# Side-chain recognition between a minibinder and a DUF4430 domain

Target, a DUF4430 domain-containing protein from Absicoccus: MLNAKAESTAYKVITQDDIDVQTATVTNNGITIKLWKSGHVVNANIRQSGTVSKSGYNSGLATIPEGFRPIEQQLIYYTGIAGSSANGNGKWYIDTDGSVGDFSNTTGSIERNASATWITN

Starting design, an 83-residue minibinder: SKYDDLIEFVDELKEEAKEEGNTEAEKFLSNVAEGLKEERKEYGEISKKKVKSLLFMMLDNAVQYGFKVPGPRVDAFLNKFIN

Predicted complex (target, then binder):
Amino acid sequence: MLNAKAESTAYKVITQDDIDVQTATVTNNGITIKLWKSGHVVNANIRQSGTVSKSGYNSGLATIPEGFRPIEQQLIYYTGIAGSSANGNGKWYIDTDGSVGDFSNTTGSIERNASATWITN
Amino acid sequence: SKYDDLIEFVDELKEEAKEEGNTEAEKFLSNVAEGLKEERKEYGEISKKKVKSLLFMMLDNAVQYGFKVPGPRVDAFLNKFIN
């Protein structure tokens, strides 16, 4: 019986907000991050295309909204594709303050994508 | 500042890559230094944890160009933040 109330230390009533999937999409200059959250679990699809990043360290690519931010830094590896060939690699990181950046070994117009799952507060 | 220390270290590594004739690593490290400078302008401060994280992520990428930094060298740099 989920509608019964008890002490907060004994158990909690499960509400619709506890099981609904919340979504968000972040888009900034060629990176798109789609987010799905249920409870404390977030699934993310990250796609980056074009010349929005260069070889090296690229900070400030996007900011994950509050409610979706990981409790620990996430490291998400990708391989860039230029034309029909793999061309370089790198990693996105997502920090606990929601900041998104990458370390890339590639330059120019390439496609990068990955998915990830993390825990949020 | 911790940004300044990290940027200085990256510039040192860049010069070492240049001396080795590793043009790809040199370019990568030069670009990393520039990215750090831009981040410093925006945020100003950086935590010890973030410095270590950025450093190891950068070094991991540099290995893919055949540029490797000995562990004792990395440890010496990180020890600056214990004091």

The site combined strand residues of the target, including K91, Y93, D95 and F103, with loop residues such as K54 through S59, Q73 and N105. The binder's helix 2 lay along the loop bearing target Y57, while helix 3 crossed the strands and reached target N105. The structures were predicted, and every statement about binding was inferred from them without measurement.

Each variant was made from, and compared with, the best design so far, called the reference. All substitutions were in the binder.

## 1. Position 36

The first variant changed L to P at position 36, where the helix 2 leucine rested against target Y57. This was predicted to weaken binding greatly. No reliable complex emerged, probably because proline lacks a backbone NH and disrupts helices.

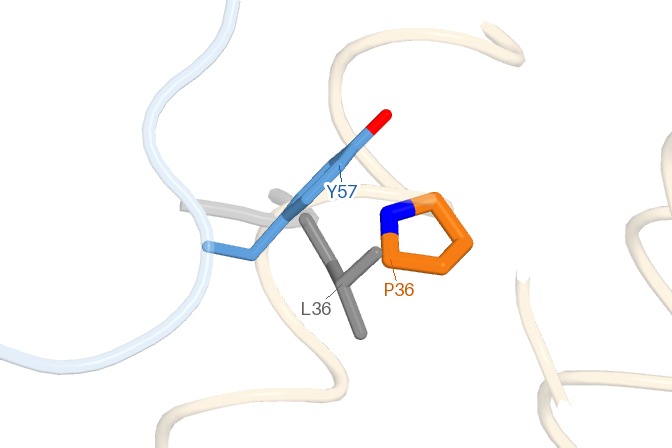
L to P at position 36 beside target Y57, with the old side chain gray, the new one orange and the target blue. In every panel, a dashed line is a polar contact in that particular model; the text counts only contacts that most of the models share.

## 2. Positions 57 and 65

Helix 3 received M to F at position 57 and Y to R at position 65. The methionine touched target L75, K91, Y93 and F103, and the tyrosine lay against target N105, hydrogen-bonding to its backbone. The pair underperformed badly in silico, without a dependable binding arrangement. A rigid ring may have fitted poorly where methionine could flex, but the two effects were inseparable.

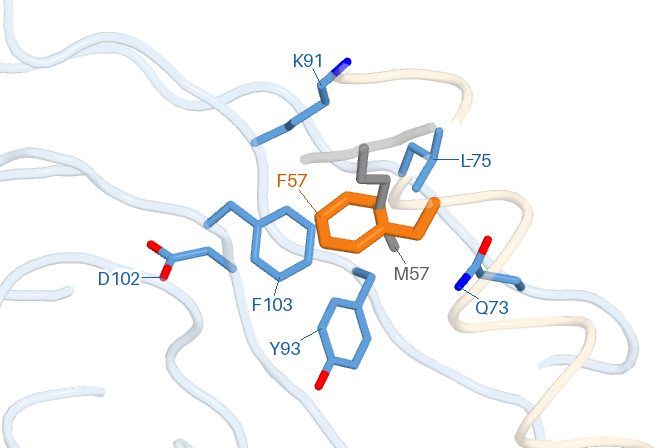
M to F at position 57 among target L75, K91, Y93 and F103.

## 3. Position 32

V to I at position 32 enlarged a helix 2 residue that met target G56 and Y57. Binding was predicted to weaken sharply, and the binder's placement became uncertain. There may have been no room for another carbon so close to the loop.

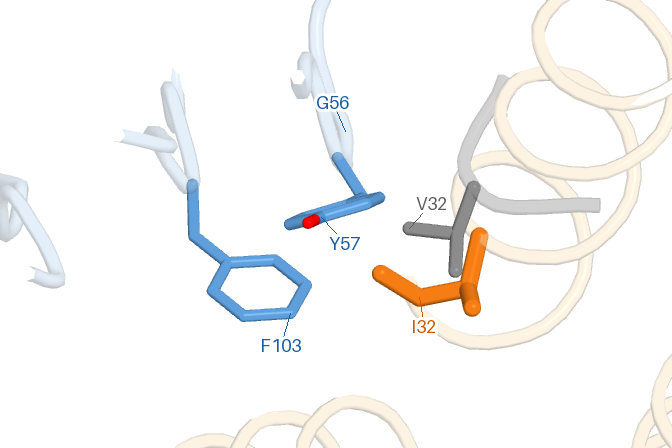
V to I at position 32 near target G56, Y57 and F103.

## 4. Position 61

N to S at position 61 shortened a helix 3 residue that hydrogen-bonded to target K91, N105 and the F103 backbone. The variant far outperformed the starting design in silico and became the reference. Serine kept only the bond to K91, and binder L54 lost touch with target Y93. These losses did not explain the gain, though a smaller side chain may have let the helix settle more comfortably.

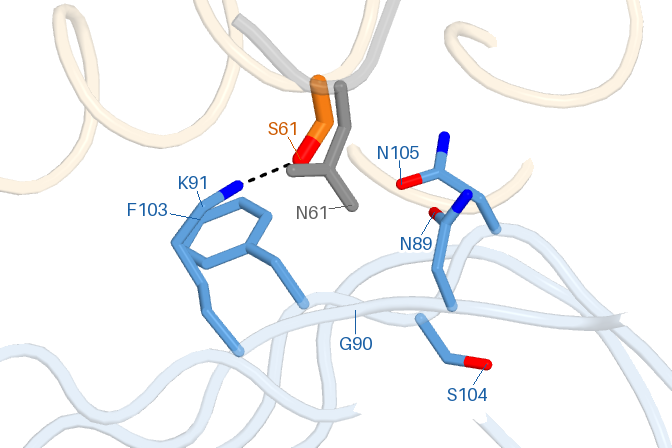
N to S at position 61 with target K91, F103 and N105.

## 5. Position 32

Next came V to T at position 32, where valine now touched target G56, Y57 and F103. The substitution was predicted to weaken binding considerably. Threonine retained only Y57, while binder L54 regained target Y93. Trading a methyl for a hydroxyl may have cost nonpolar contact without supplying a hydrogen bond.

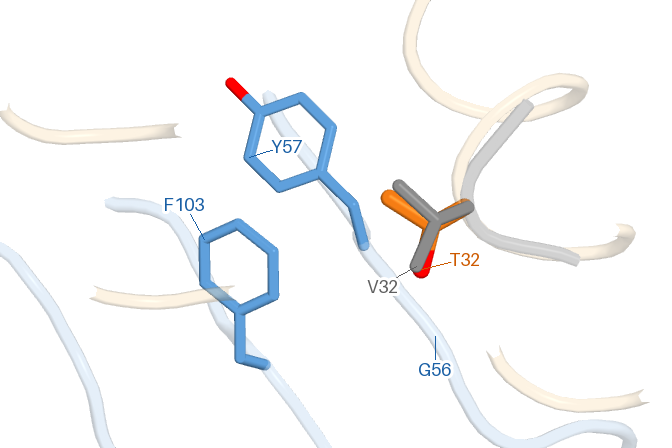
V to T at position 32 near target G56, Y57 and F103.

## 6. Position 64

Q to D at position 64 replaced a helix 3 amide that hydrogen-bonded to target N89. This variant fell far below the reference in silico. Aspartate bonded to target N105 instead; binder M58 lost target F103, and binder L54 picked up target Y93. The shorter, charged side chain perhaps shifted the helix unfavorably.

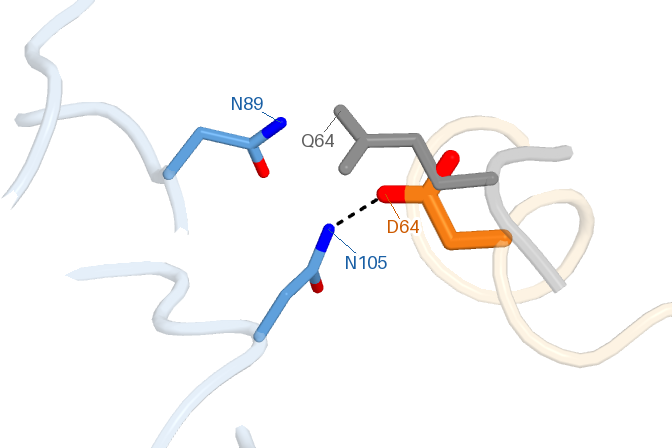
Q to D at position 64 with target N89 and N105.

## 7. Position 39

In helix 2, E to T at position 39 removed a glutamate that hydrogen-bonded to target Y57 and touched target S59. A large loss of binding was predicted. The complex could not be modelled convincingly, and threonine was probably too short to take over the bond.

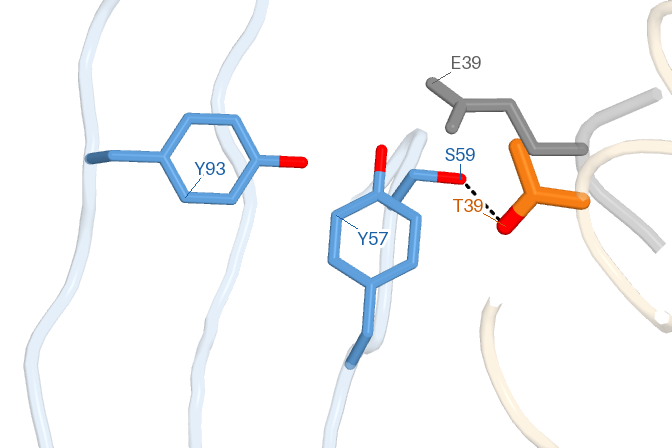
E to T at position 39 near target Y57, S59 and Y93.

## 8. Position 39

E to Q at position 39 exchanged the same partner of target Y57 for a neutral residue of similar length. It underperformed markedly in silico. Glutamine still touched target Y57 and S59, but its hydrogen bond went to S59. Binder K50 and M58 also lost contact with target Y93 and F103, respectively. Length alone seemed insufficient, plausibly because a carboxylate better accepts a bond from the tyrosine hydroxyl.

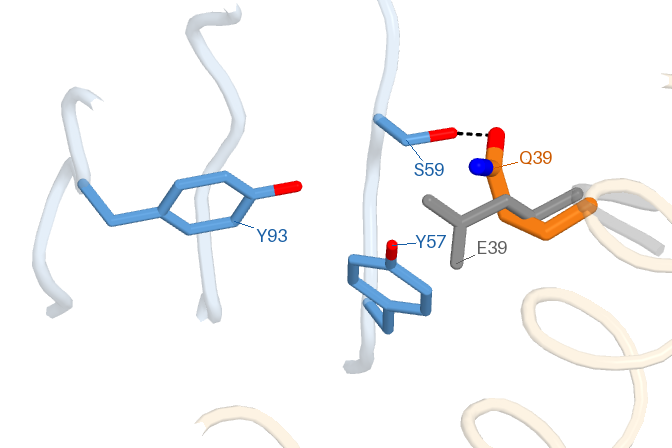
E to Q at position 39 near target Y57, S59 and Y93.

## 9. Positions 28 and 34

This variant combined F to L at position 28 with E to D at position 34, both in helix 2. The phenylalanine covered target G56, whereas the glutamate only grazed target K54. Together they were predicted to weaken binding severely, leaving no trustworthy structure. Losing a flat ring over glycine was a possible cause, although neither substitution was isolated.

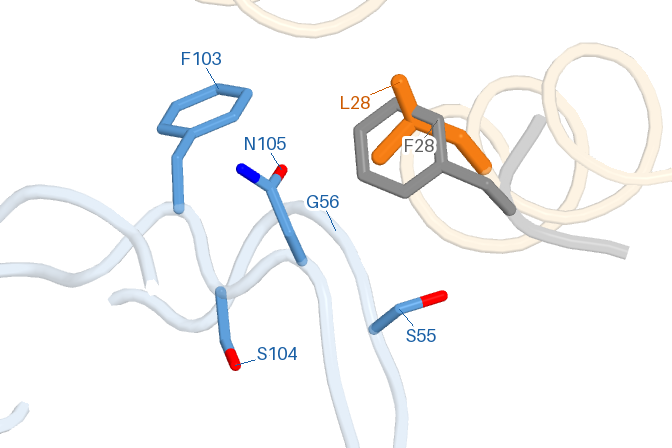
F to L at position 28 near target S55, G56 and F103.

## 10. Position 37

K to I at position 37 altered a helix 2 residue with no persistent target contact. Predicted binding was essentially unchanged, and the reference stood. Isoleucine likewise stayed clear of the target, which probably explained the tolerance.

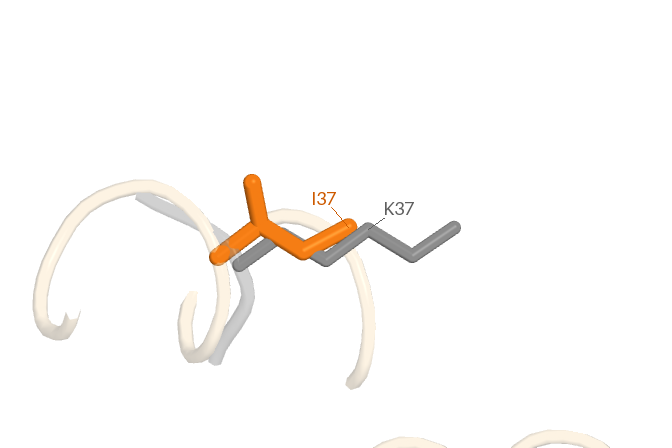
K to I at position 37, with no target residue close enough to draw.

## 11. Positions 36 and 60

L to A at position 36 accompanied D to S at position 60. The leucine contacted target Y57; the helix 3 aspartate formed a salt bridge with target K91 and a hydrogen bond with target Y77. The variant underperformed heavily in silico and found no well-defined placement. Either the lost nonpolar bulk or the lost charge could have been responsible.

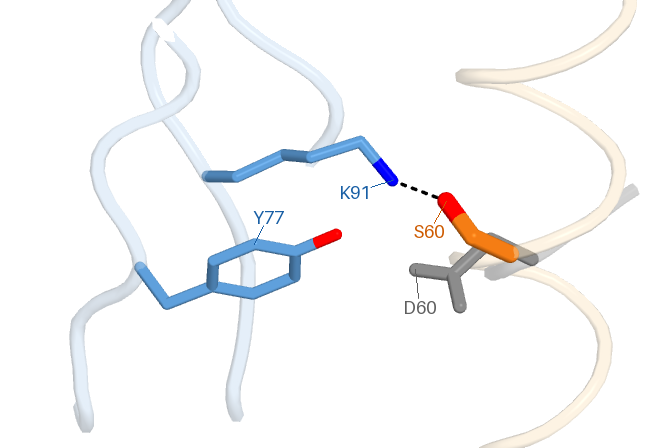
D to S at position 60 with target Y77 and K91.

## 12. Positions 32 and 49

V to F at position 32 was paired with K to H at position 49 in helix 3. The valine met target G56, Y57 and F103, while the lysine had no lasting partner on the target. Much weaker binding was predicted, with no credible complex. Crowding at position 32 would agree with the isoleucine result, but histidine's share was unknown.

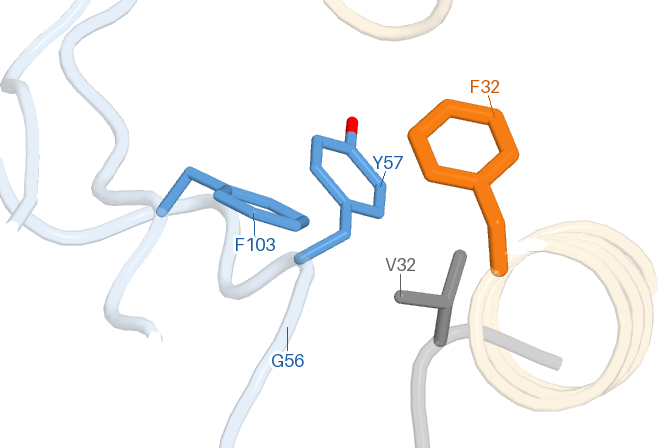
V to F at position 32 near target G56, Y57 and F103.

## 13. Positions 32 and 49

The same valine and lysine were replaced by V to T at position 32 and K to W at position 49. This combination outperformed the reference in silico, and both substitutions were carried forward. Threonine touched target Y57 and now hydrogen-bonded to its backbone. Binder Q64 gained contact with target N105, while binder N31 lost a bond to target S55.

Since threonine alone had fared poorly in variant 5, tryptophan evidently made the difference in this background. It had no consistent target contact here, so the contacts did not reveal how.

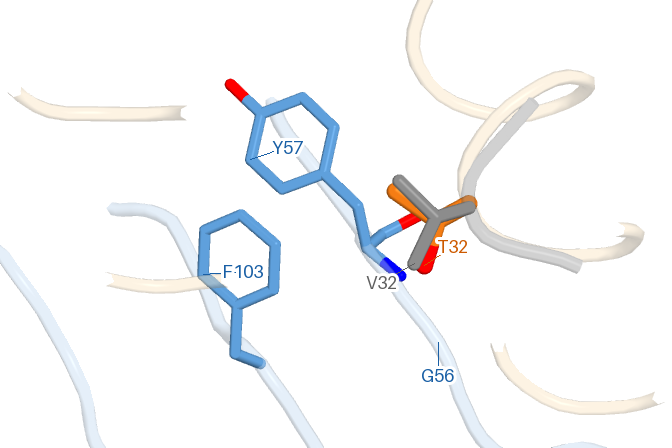
V to T at position 32 near target G56, Y57 and F103.

## 14. Positions 28 and 64

F to Y at position 28 came with Q to Y at position 64. The phenylalanine lay over target S55 and G56, and the glutamine now hydrogen-bonded to target N105. The pair was predicted to weaken binding substantially. Binder Y28 kept only G56, and binder Y64 touched target N89 and N105 without hydrogen bonding. Binder S61 and Y65 also lost bonds to N105. Disruption of that polar network may have mattered, though neither tyrosine could be singled out.

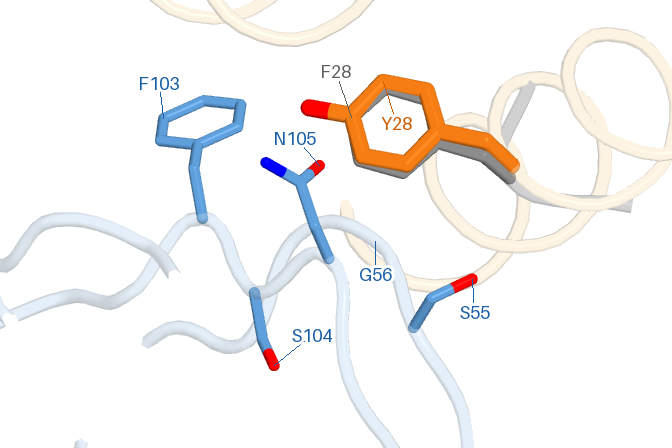
F to Y at position 28 near target S55, G56 and F103.

## 15. Position 64

Q to D at position 64 was tried in the current reference, where glutamine touched and hydrogen-bonded to target N105. It underperformed by a wide margin in silico. Aspartate preserved both interactions and some contacts appeared elsewhere, but binder S61 and Y65 lost bonds to N105, and binder M57 lost its backbone bond to target K91. As in variant 6, the shorter acid seemed to reach N105 at its neighbors' expense.

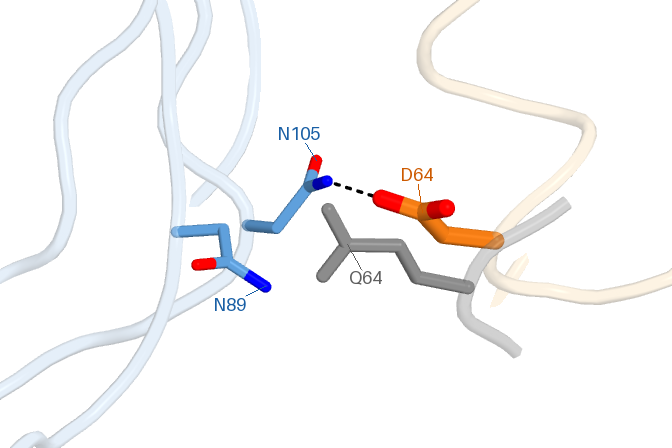
Q to D at position 64 with target N89 and N105.

## 16. Position 58

M to L at position 58 introduced branching into a helix 3 side chain that leaned on target F103. Predicted binding weakened greatly. Leucine still touched F103, so the contacts offered no explanation; methionine's flexibility may have allowed a better fit.

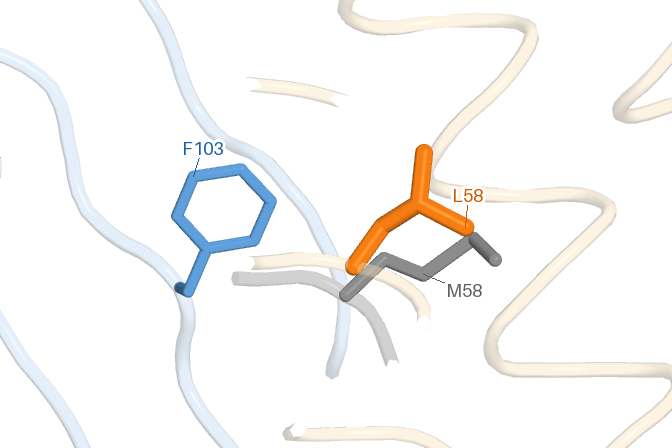
M to L at position 58 beside target F103.

## 17. Position 35

G to E at position 35 added a side chain where helix 2 only brushed target Y57. The substitution was predicted to strengthen binding and entered the reference. Glutamate lay against target Y57 and S59, hydrogen-bonding to both the backbone and side chain of S59. Binder F28 gained target F103, although binder N31, E39 and M57 each gave up some contact. The new bonds probably anchored the loop, and replacing glycine may also have steadied the helix.

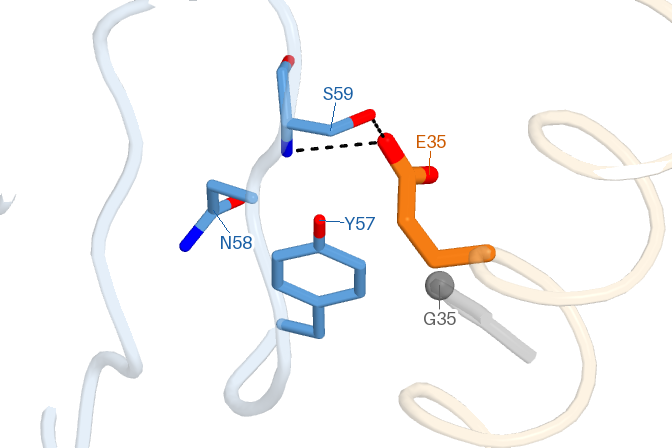
G to E at position 35 with target Y57, N58 and S59.

## 18. Position 43

Y to L at position 43 changed a helix 2 residue without regular target contact. The variant roughly matched the reference in silico and was not retained. Leucine also lacked a target partner, suggesting little role in recognition.

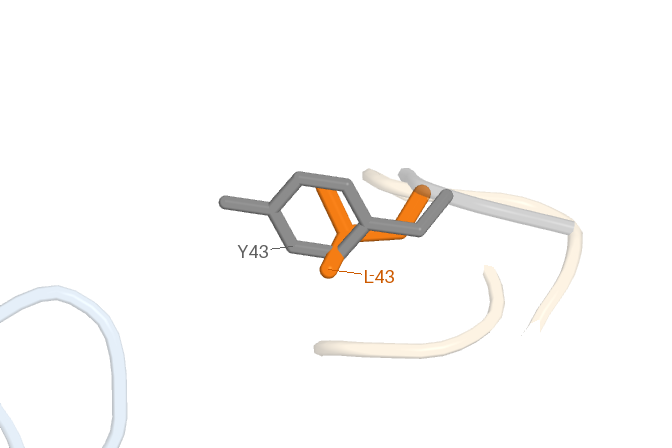
Y to L at position 43, with no target residue close enough to draw.

## The final design and the target's preferences

Variant 17 was the best overall and far outperformed the starting design in silico, with a confidently predicted interface. It carried V to T at position 32, G to E at position 35, K to W at position 49 and N to S at position 61. In this final model, binder W49 did touch target Q73.

Final sequence: SKYDDLIEFVDELKEEAKEEGNTEAEKFLSNTAEELKEERKEYGEISKWKVKSLLFMMLDSAVQYGFKVPGPRVDAFLNKFIN

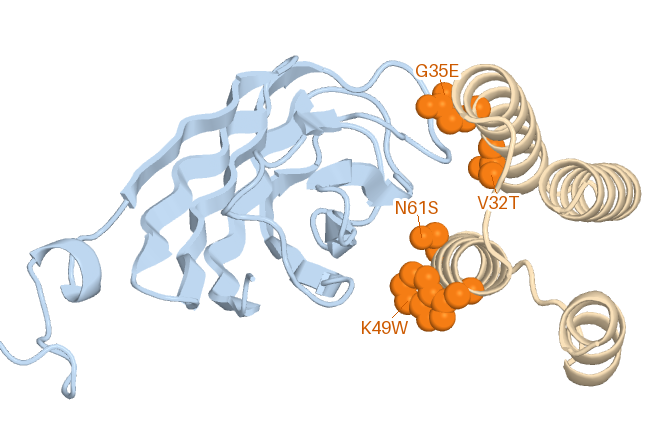
The whole final complex, with the target pale blue, the binder pale orange and side chains that differ from the start as orange spheres.

On binder helix 2, the predictions favored enclosing target Y57 with a nonpolar L36 and the long acids E35 and E39, which hydrogen-bonded to target S59 and Y57, respectively. Position 32 needed a compact residue, with threonine favored only alongside binder W49. Binder F28 covered target G56, though it was never changed alone.

On helix 3, they favored a flexible M58 against target F103, a small serine at position 61 and a long, neutral Q64 near target N105. Binder M57 against target Y93 and F103, D60 opposite target K91, and Y65 beside target N105 also carried the interface, but were altered only in pairs.

The predictions argued against proline at binder position 36, extra bulk at 32, threonine or glutamine at 39, leucine at 58 and aspartate at 64. Even conservative substitutions were often costly at the interface, whereas positions 37 and 43, outside it, tolerated the changes tried.